# Shaping a minibinder against a streptococcal acetyltransferase

The target is an acetyltransferase from Streptococcus, or possibly one domain of it: MLATPLSIYLVLVDDEEIIGFARYMTDEVEMTFIGELIIAKNYRRQGLDRRLIEEISTRHPMTRLELVSEEDNFYKAVGFSFIGHGFRKR

The starting binder has 64 residues: MREIFSISAADLSDSVREALEELVEEFRSLDFDSSSGDSSALRRRLAGAFRAIAARNGLAAIIN

The predicted pose of the binder on its target:
Amino acid sequence: MLATPLSIYLVLVDDEEIIGFARYMTDEVEMTFIGELIIAKNYRRQGLDRRLIEEISTRHPMTRLELVSEEDNFYKAVGFSFIGHGFRKR
Amino acid sequence: MREIFSISAADLSDSVREALEELVEEFRSLDFDSSSGDSSALRRRLAGAFRAIAARNGLAAIIN
Repeated sequence: MLATPLSIYLVLVDDEEIIGFARYMTDEVEMTFIGELIIAKNYRRQGLDRRLIEEISTRHPMTRLELVSEEDNFYKAVGFSFIGHGFRKR
Repeated sequence: MREIFSISAADLSDSVREALEELVEEFRSLDFDSSSGDSSALRRRLAGAFRAIAARNGLAAIIN
């Protein structure tokens, strides 16, 4: 496989401290998959995860945003729909 | 002031990408271990490292 990694990282910083992080992949035309979304414990429940999601959506507006999570109510409130269960091989 | 930096792995050499992955792992560990020392200093060091990687790619986005 050629060394052409597809991940894009968003790093959220407040007053020179990292407080959040997202890692995602996109084909730019159909699907954007959010593999990680982490907000530092003391900064949660302030809409920062929604802000990172909105940034990803704005950067890739032609795609569907998809992810896997157990936080059903949060992602529904942000605008996601349940599409099925996830399975991992490894 | 809050900022978002964007880093595309496709723009990184293999060694820089590996360094980035180590930084991400360090952040994950800090976020899960709330009883370890002063996390503020660690978050400042991590932000500096990510900013240095972003600066090498000439890309940053700032939010208000």

The binder's strand pairs with the target strand running from Tyr9 to Val13. Its first helix lies across target Tyr9, Phe21 and Ile38, and its second against target Glu17 and Ile18. Every structure and outcome here is computed, with no binding measured in the laboratory.

Each design mutates the best binder so far, called the reference, and is compared with it.

## The polar rim and the strand

Binder Glu21, in the first helix, hydrogen bonds to target Tyr9 and forms a salt bridge with target Arg23. Binder Arg43, in the second, packs on target Glu17 and Ile18 and pairs its charge with Glu17. What does Glu21→Leu + Arg43→Asn do?

Prediction: The design ranks worse. Leu21 only grazes the tyrosine, while Asn43 keeps the packing but has no charge. Losing the salt bridges may be the cost, though the mutations cannot be judged separately.

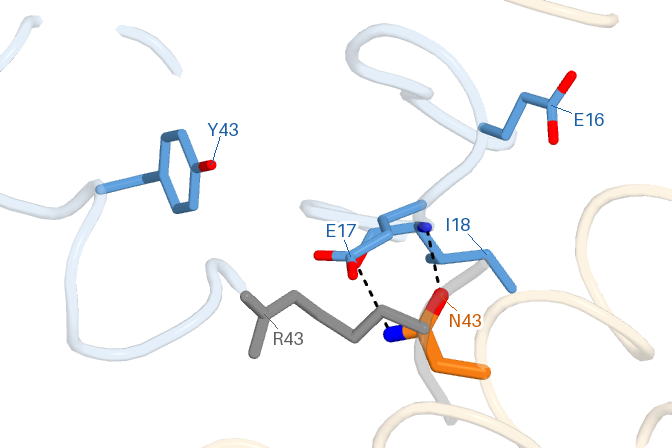
Arg43→Asn near target Glu17 and Ile18, with the old side chain gray, the new one orange and target residues blue. The close-ups each come from a single predicted structure, whose polar contacts are dashed; the description keeps to bonds found in a majority of the models.

Binder Glu3 pairs through its backbone with target Val13. Ala9, just past the strand, packs on target Pro5 and Ser7, and Asp14 has no lasting contact. How does Glu3→Asp + Ala9→Asn + Asp14→Glu fare?

Prediction: The modelled interaction gets weaker. Backbone bonds survive and Glu14 finds no partner, but Asn9 loses the packing, perhaps because a polar amide suits the proline ring poorly.

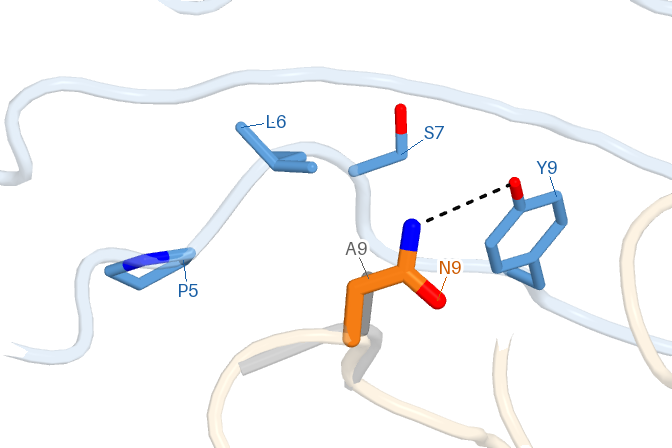
Ala9→Asn beside target Pro5 and Ser7.

In the second helix, binder Arg44 forms salt bridges with target Glu16 and Glu17 and bonds to the backbone of target Asp15. Does Arg44→Leu help or hurt?

Prediction: Predicted binding is reduced. Leucine packs on both glutamates but makes none of the polar bonds, suggesting that this acidic patch prefers a positive partner.

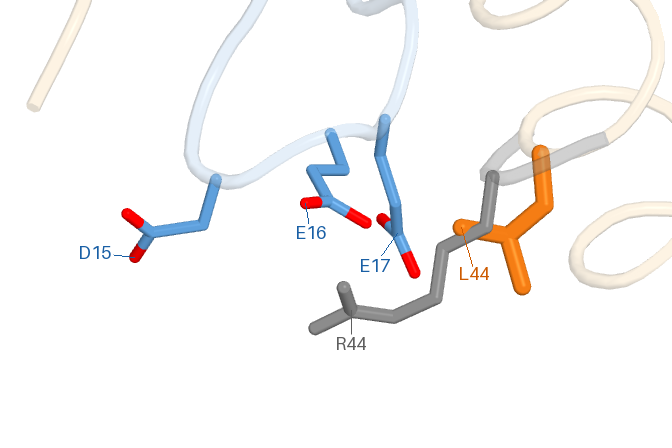
Arg44→Leu facing target Asp15, Glu16 and Glu17.

Binder Ile4 points from the strand into target Leu10, Leu12, Arg51, Leu52 and Glu55, while binder Arg43 pairs with target Glu17. What follows from Ile4→Arg + Arg43→Val?

Prediction: The design ranks far worse, and the model cannot place it reliably. Burying a charge among leucines is a plausible cause, but valine also cannot supply the salt bridge.

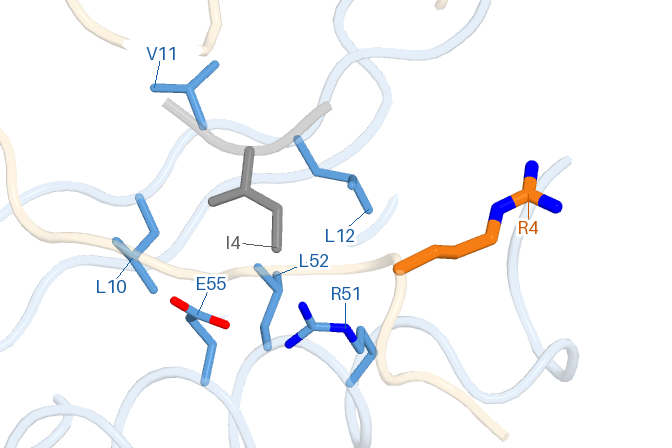
Ile4→Arg laid onto the earlier pose, among target Leu10, Leu12 and Leu52.

## The helices and their connecting loop

Binder Glu21 still bonds to target Tyr9 and Arg23, and loop residue Ser34 has no regular partner. Where does Glu21→Ala + Ser34→Asp rank?

Prediction: It is a better predicted binder and becomes the reference. Ala21 packs on target Leu2 and Ala3, while Asp34 makes no stable contact. Glu21's polar bonds thus seem dispensable. A small side chain may let the target's N-terminus approach, although the aspartate could also contribute.

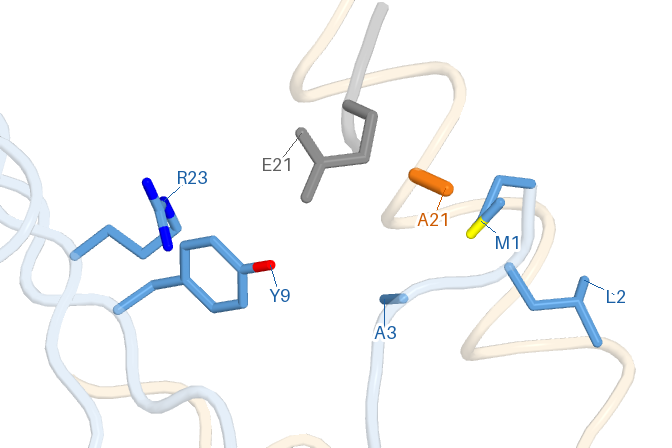
Glu21→Ala near target Leu2, Ala3, Tyr9 and Arg23.

Binder Arg17 rests on target Ala3 and Pro5, Ala47 sits against target Val13, Glu17 and Ile18, and terminal Asn64 is free. What happens with Arg17→Gly + Ala47→Lys + Asn64→Ile?

Prediction: The modelled interaction gets much weaker, with no trustworthy pose. Lysine may be too large for the alanine's space, and glycine may loosen the first helix.

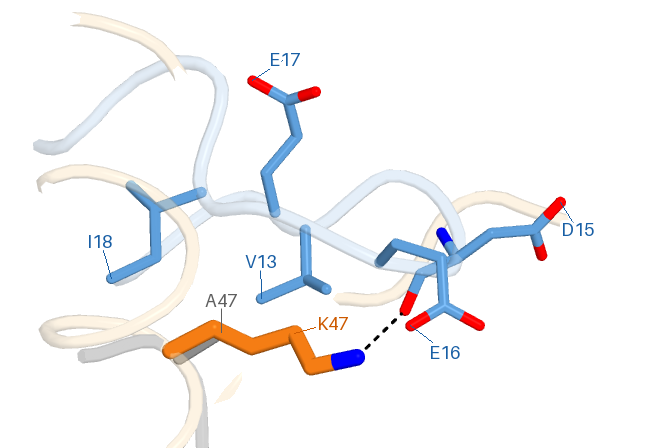
Ala47→Lys by target Val13, Glu17 and Ile18.

In the second helix, binder Phe50 covers target Val11, Ile18 and Phe21, and Arg51 just brushes target Val13. What comes of Phe50→Gln + Arg51→Ile?

Prediction: This is a far poorer predicted binder, and its pose shifts. Ile51 reaches target Val11, but Gln50 loses touch with the target. Taking the ring off this hydrophobic patch is the likelier problem.

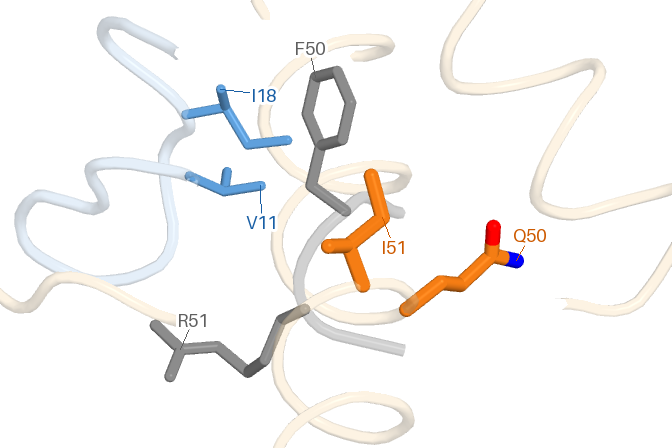
Phe50→Gln + Arg51→Ile near target Val11 and Ile18, with the old binder laid onto the new pose.

Binder Leu20, in the first helix, touches target Ala3 and Tyr9, while loop residue Phe32 packs on target Ile38 and Ala40. How does Leu20→Phe + Phe32→Glu compare?

Prediction: The design is predicted to bind more weakly. Phe20 keeps only the tyrosine, and Glu32 scarcely reaches target Lys41. Both positions give up packing, so either could be responsible.

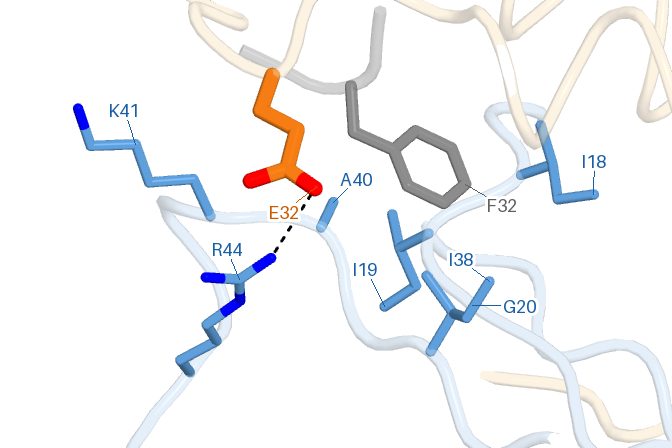
Phe32→Glu near target Ile38, Ala40 and Lys41.

Binder Val24 faces target Tyr9 and Phe21 from the first helix. What is the effect of Val24→Phe?

Prediction: Predicted binding is improved, making this the reference. The ring keeps both aromatic neighbours and also reaches target Val11, probably filling space that valine leaves empty.

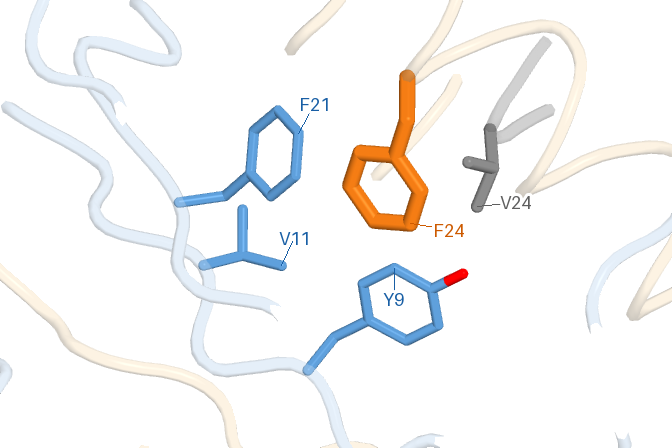
Val24→Phe with target Tyr9, Val11 and Phe21.

## The N-terminus and the target's sheet

Binder Arg2 forms a salt bridge with target Asp14, bonds to target Gln46 and packs on target Leu48. Phe5, in the strand, lies on target Val13, and Asp31 now has no steady partner. What does Arg2→Val + Phe5→Ile + Asp31→Ala bring?

Prediction: The design ranks far worse. Val2 packs on target Leu12, Asp14 and Ile19 without the salt bridge, Ile5 loses the Val13 packing, and Ala31 stays free. The losses at positions 2 and 5 may add up.

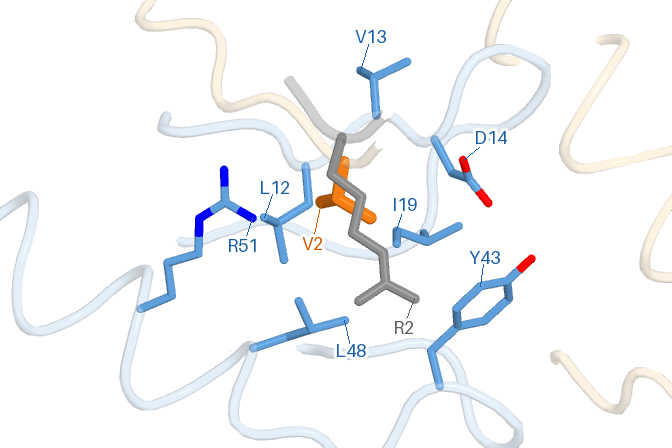
Arg2→Val near target Leu12, Asp14 and Ile19.

Binder Phe24 spans target Tyr9, Val11 and Phe21. How does Phe24→Leu perform?

Prediction: Predicted binding is sharply reduced. Leucine, like valine, touches the aromatic residues but misses Val11. Hydrophobicity alone seems insufficient here without the ring's reach and flat face.

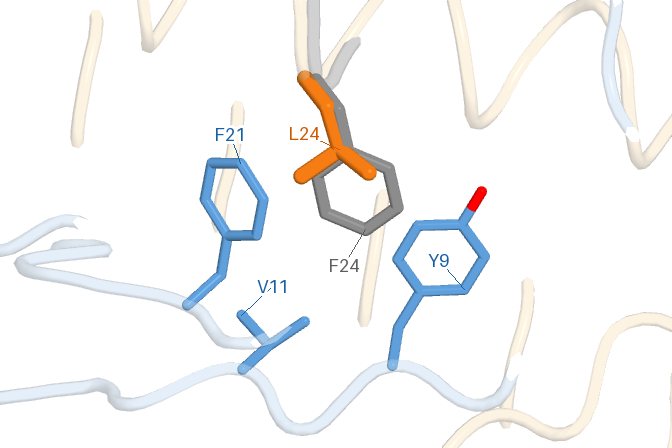
Phe24→Leu with target Tyr9, Val11 and Phe21.

Binder Arg2 and Phe5 still meet target Asp14 and Val13, and loop residue Ala10 packs on and backbone-bonds to target Pro5. What about Arg2→Val + Phe5→Ile + Ala10→Asn?

Prediction: It is a poorer predicted binder. Ile5 touches Val13 this time and Asn10 stays on Pro5, but Val2 again lacks the salt bridge. Binder Ala9 also loses its hold on target Pro5 and Ser7, which may contribute.

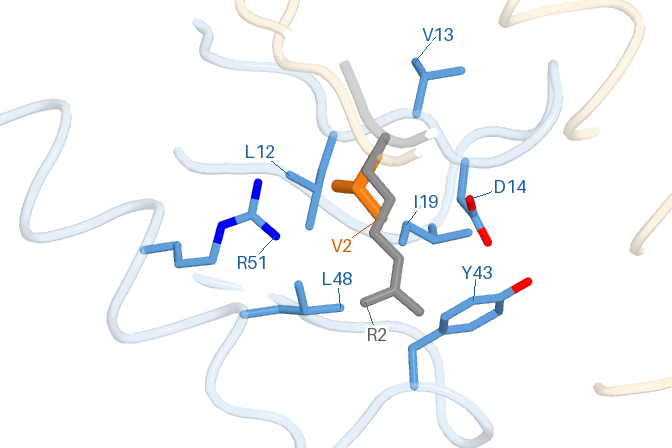
Arg2→Val beside target Asp14 and Arg51.

Binder Ser8, in the strand, lightly touches target Ser7 and Ile8. Helix residues Asp31 and Ala52 have no lasting contacts. What results from Ser8→Val + Asp31→Ala + Ala52→Asp?

Prediction: The modelled interaction gets stronger, and all three mutations enter the reference. The backbone of Ala31 bonds to target Arg44, Val8 remains marginal and Asp52 is free. These contacts explain little, though valine may stabilize the strand.

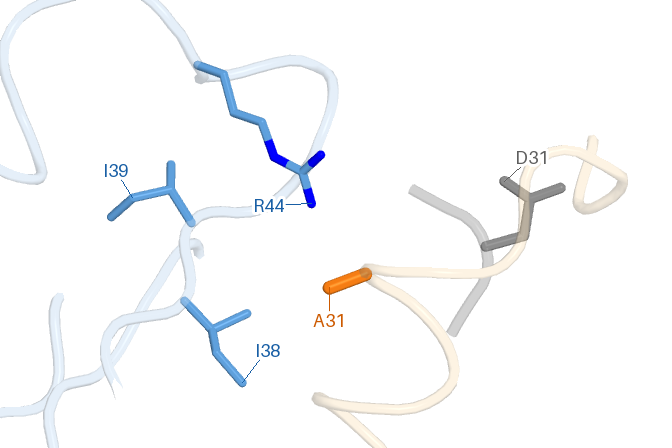
Asp31→Ala near target Ile38 and Arg44, with the old binder laid onto the new pose.

Binder Phe5 pairs through its backbone with target Val11 and rests its ring on target Val13. What does Phe5→Ile do alone?

Prediction: The design is predicted to bind more weakly. The backbone bond holds, but both Ile5 and binder Phe50 lose contact with Val13. The ring may help organize the surrounding packing, consistent with both earlier designs carrying Ile5.

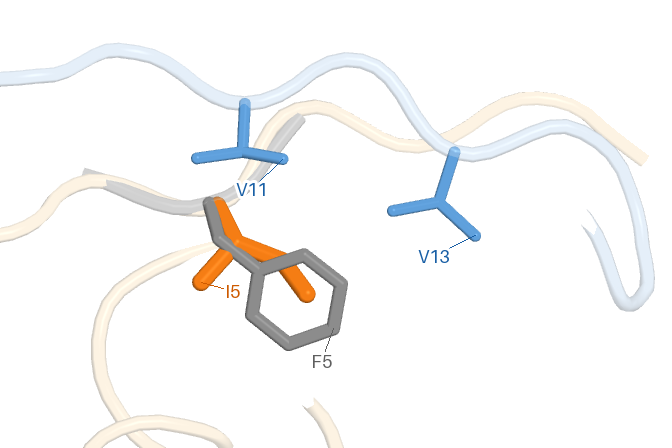
Phe5→Ile beside target Val11 and Val13.

## The strand and the flanking loops

Binder Glu3 backbone-pairs with target Val13, Arg43 forms a salt bridge with target Glu17, and Ile62, near the C-terminus, packs on target Glu55 and Arg59. How does Glu3→Val + Arg43→Tyr + Ile62→Gly turn out?

Prediction: It ranks far worse. Val3 preserves the pairing, but Tyr43 packs without a salt bridge and Gly62 makes no stable contact. Lost charge pairing and lost cover on the target's helix could both matter.

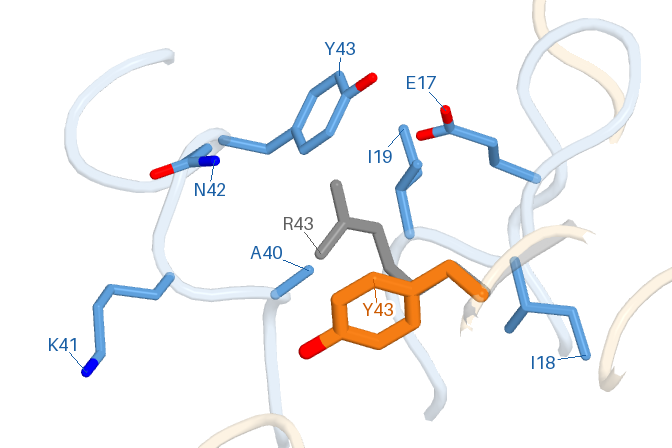
Arg43→Tyr near target Glu17 and Ala40.

Binder Ala9 touches target Pro5 and backbone-bonds to target Ser7, while Phe32 no longer has a regular contact. Where does Ala9→Leu + Phe32→Glu land?

Prediction: The design is predicted to bind more tightly and becomes the reference. Leu9 packs on target Pro5, Ser7 and Tyr9, and Glu32 forms a salt bridge with target Arg44. Either may help. Unlike in its earlier appearance, Glu32 finds a charged partner and displaces no packing.

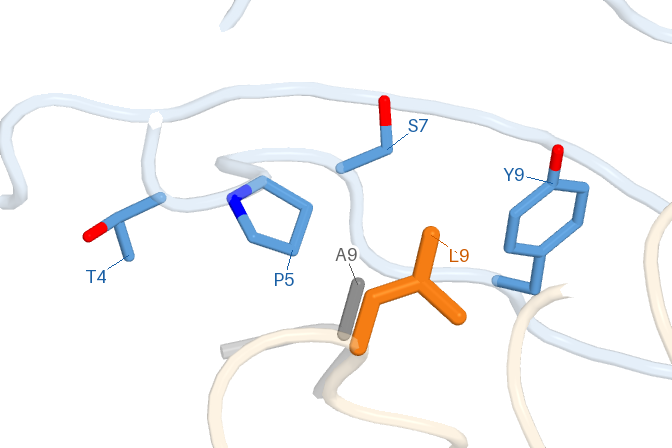
Ala9→Leu with target Pro5, Ser7 and Tyr9.

In the strand, binder Ile4 sits among target Leu10, Leu12, Arg51 and Leu52, and Ile7 backbone-pairs with target Tyr9 and packs on target Val11. What does Ile4→Ser + Ile7→Met yield?

Prediction: This is a much poorer predicted binder, with no dependable pose. Serine probably leaves the hydrophobic pocket unfilled, although methionine may also weaken the strand.

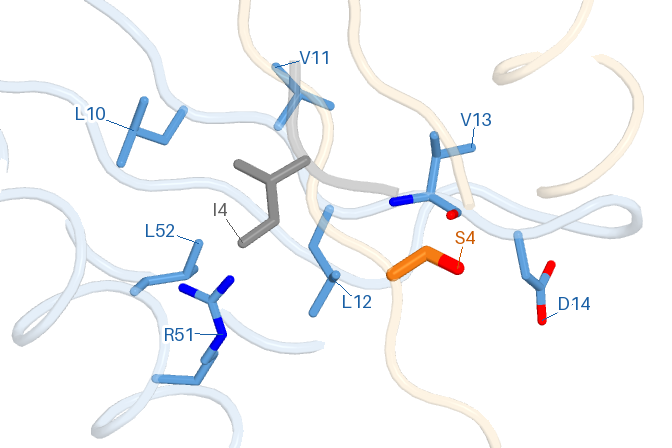
Ile4→Ser laid onto the earlier pose, near target Leu10, Leu12 and Leu52.

## The complete interface

The best design carries Ser8→Val + Ala9→Leu + Glu21→Ala + Val24→Phe + Asp31→Ala + Phe32→Glu + Ser34→Asp + Ala52→Asp. It ranks far better than the start, and its interface is predicted with confidence.

Its sequence is: MREIFSIVLADLSDSVREALAELFEEFRSLAEDDSSGDSSALRRRLAGAFRDIAARNGLAAIIN

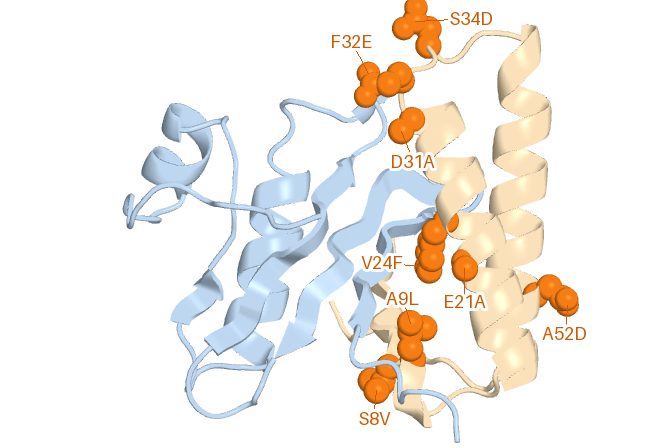
The final complex, with the target pale blue, the binder pale orange and side chains that differ from the start as orange spheres.

## What this target wants

The predictions favor a binder strand whose backbone pairs with target Tyr9, Val11 and Val13, with hydrophobic side chains covering the sheet. Single mutations support phenylalanine at binder position 24, over target Tyr9, Val11 and Phe21, and at position 5, over target Val13. Combined mutations suggest keeping Ile4 in the leucine pocket, Phe50 on target Val11 and Ile18, Leu9 by target Pro5, Ile62 on the target's helix, and small residues at positions 21 and 47. Binder Phe27 packs broadly around target Ile18 and Phe21 but is never varied.

At the rim, the predictions favor complementary charges. Binder Arg44 belongs by the acidic patch of target Asp15 to Glu17, and Arg43 and Arg2 appear worth keeping, though neither is tested alone. Binder Glu32 and Asp34 meet target Arg44 and Lys41 in the final model.

The predictions argue against polar or charged residues at binder positions 4 and 50, aliphatic replacements for the rings at 5 and 24, and neutral substitutes for the arginines facing the acidic patch.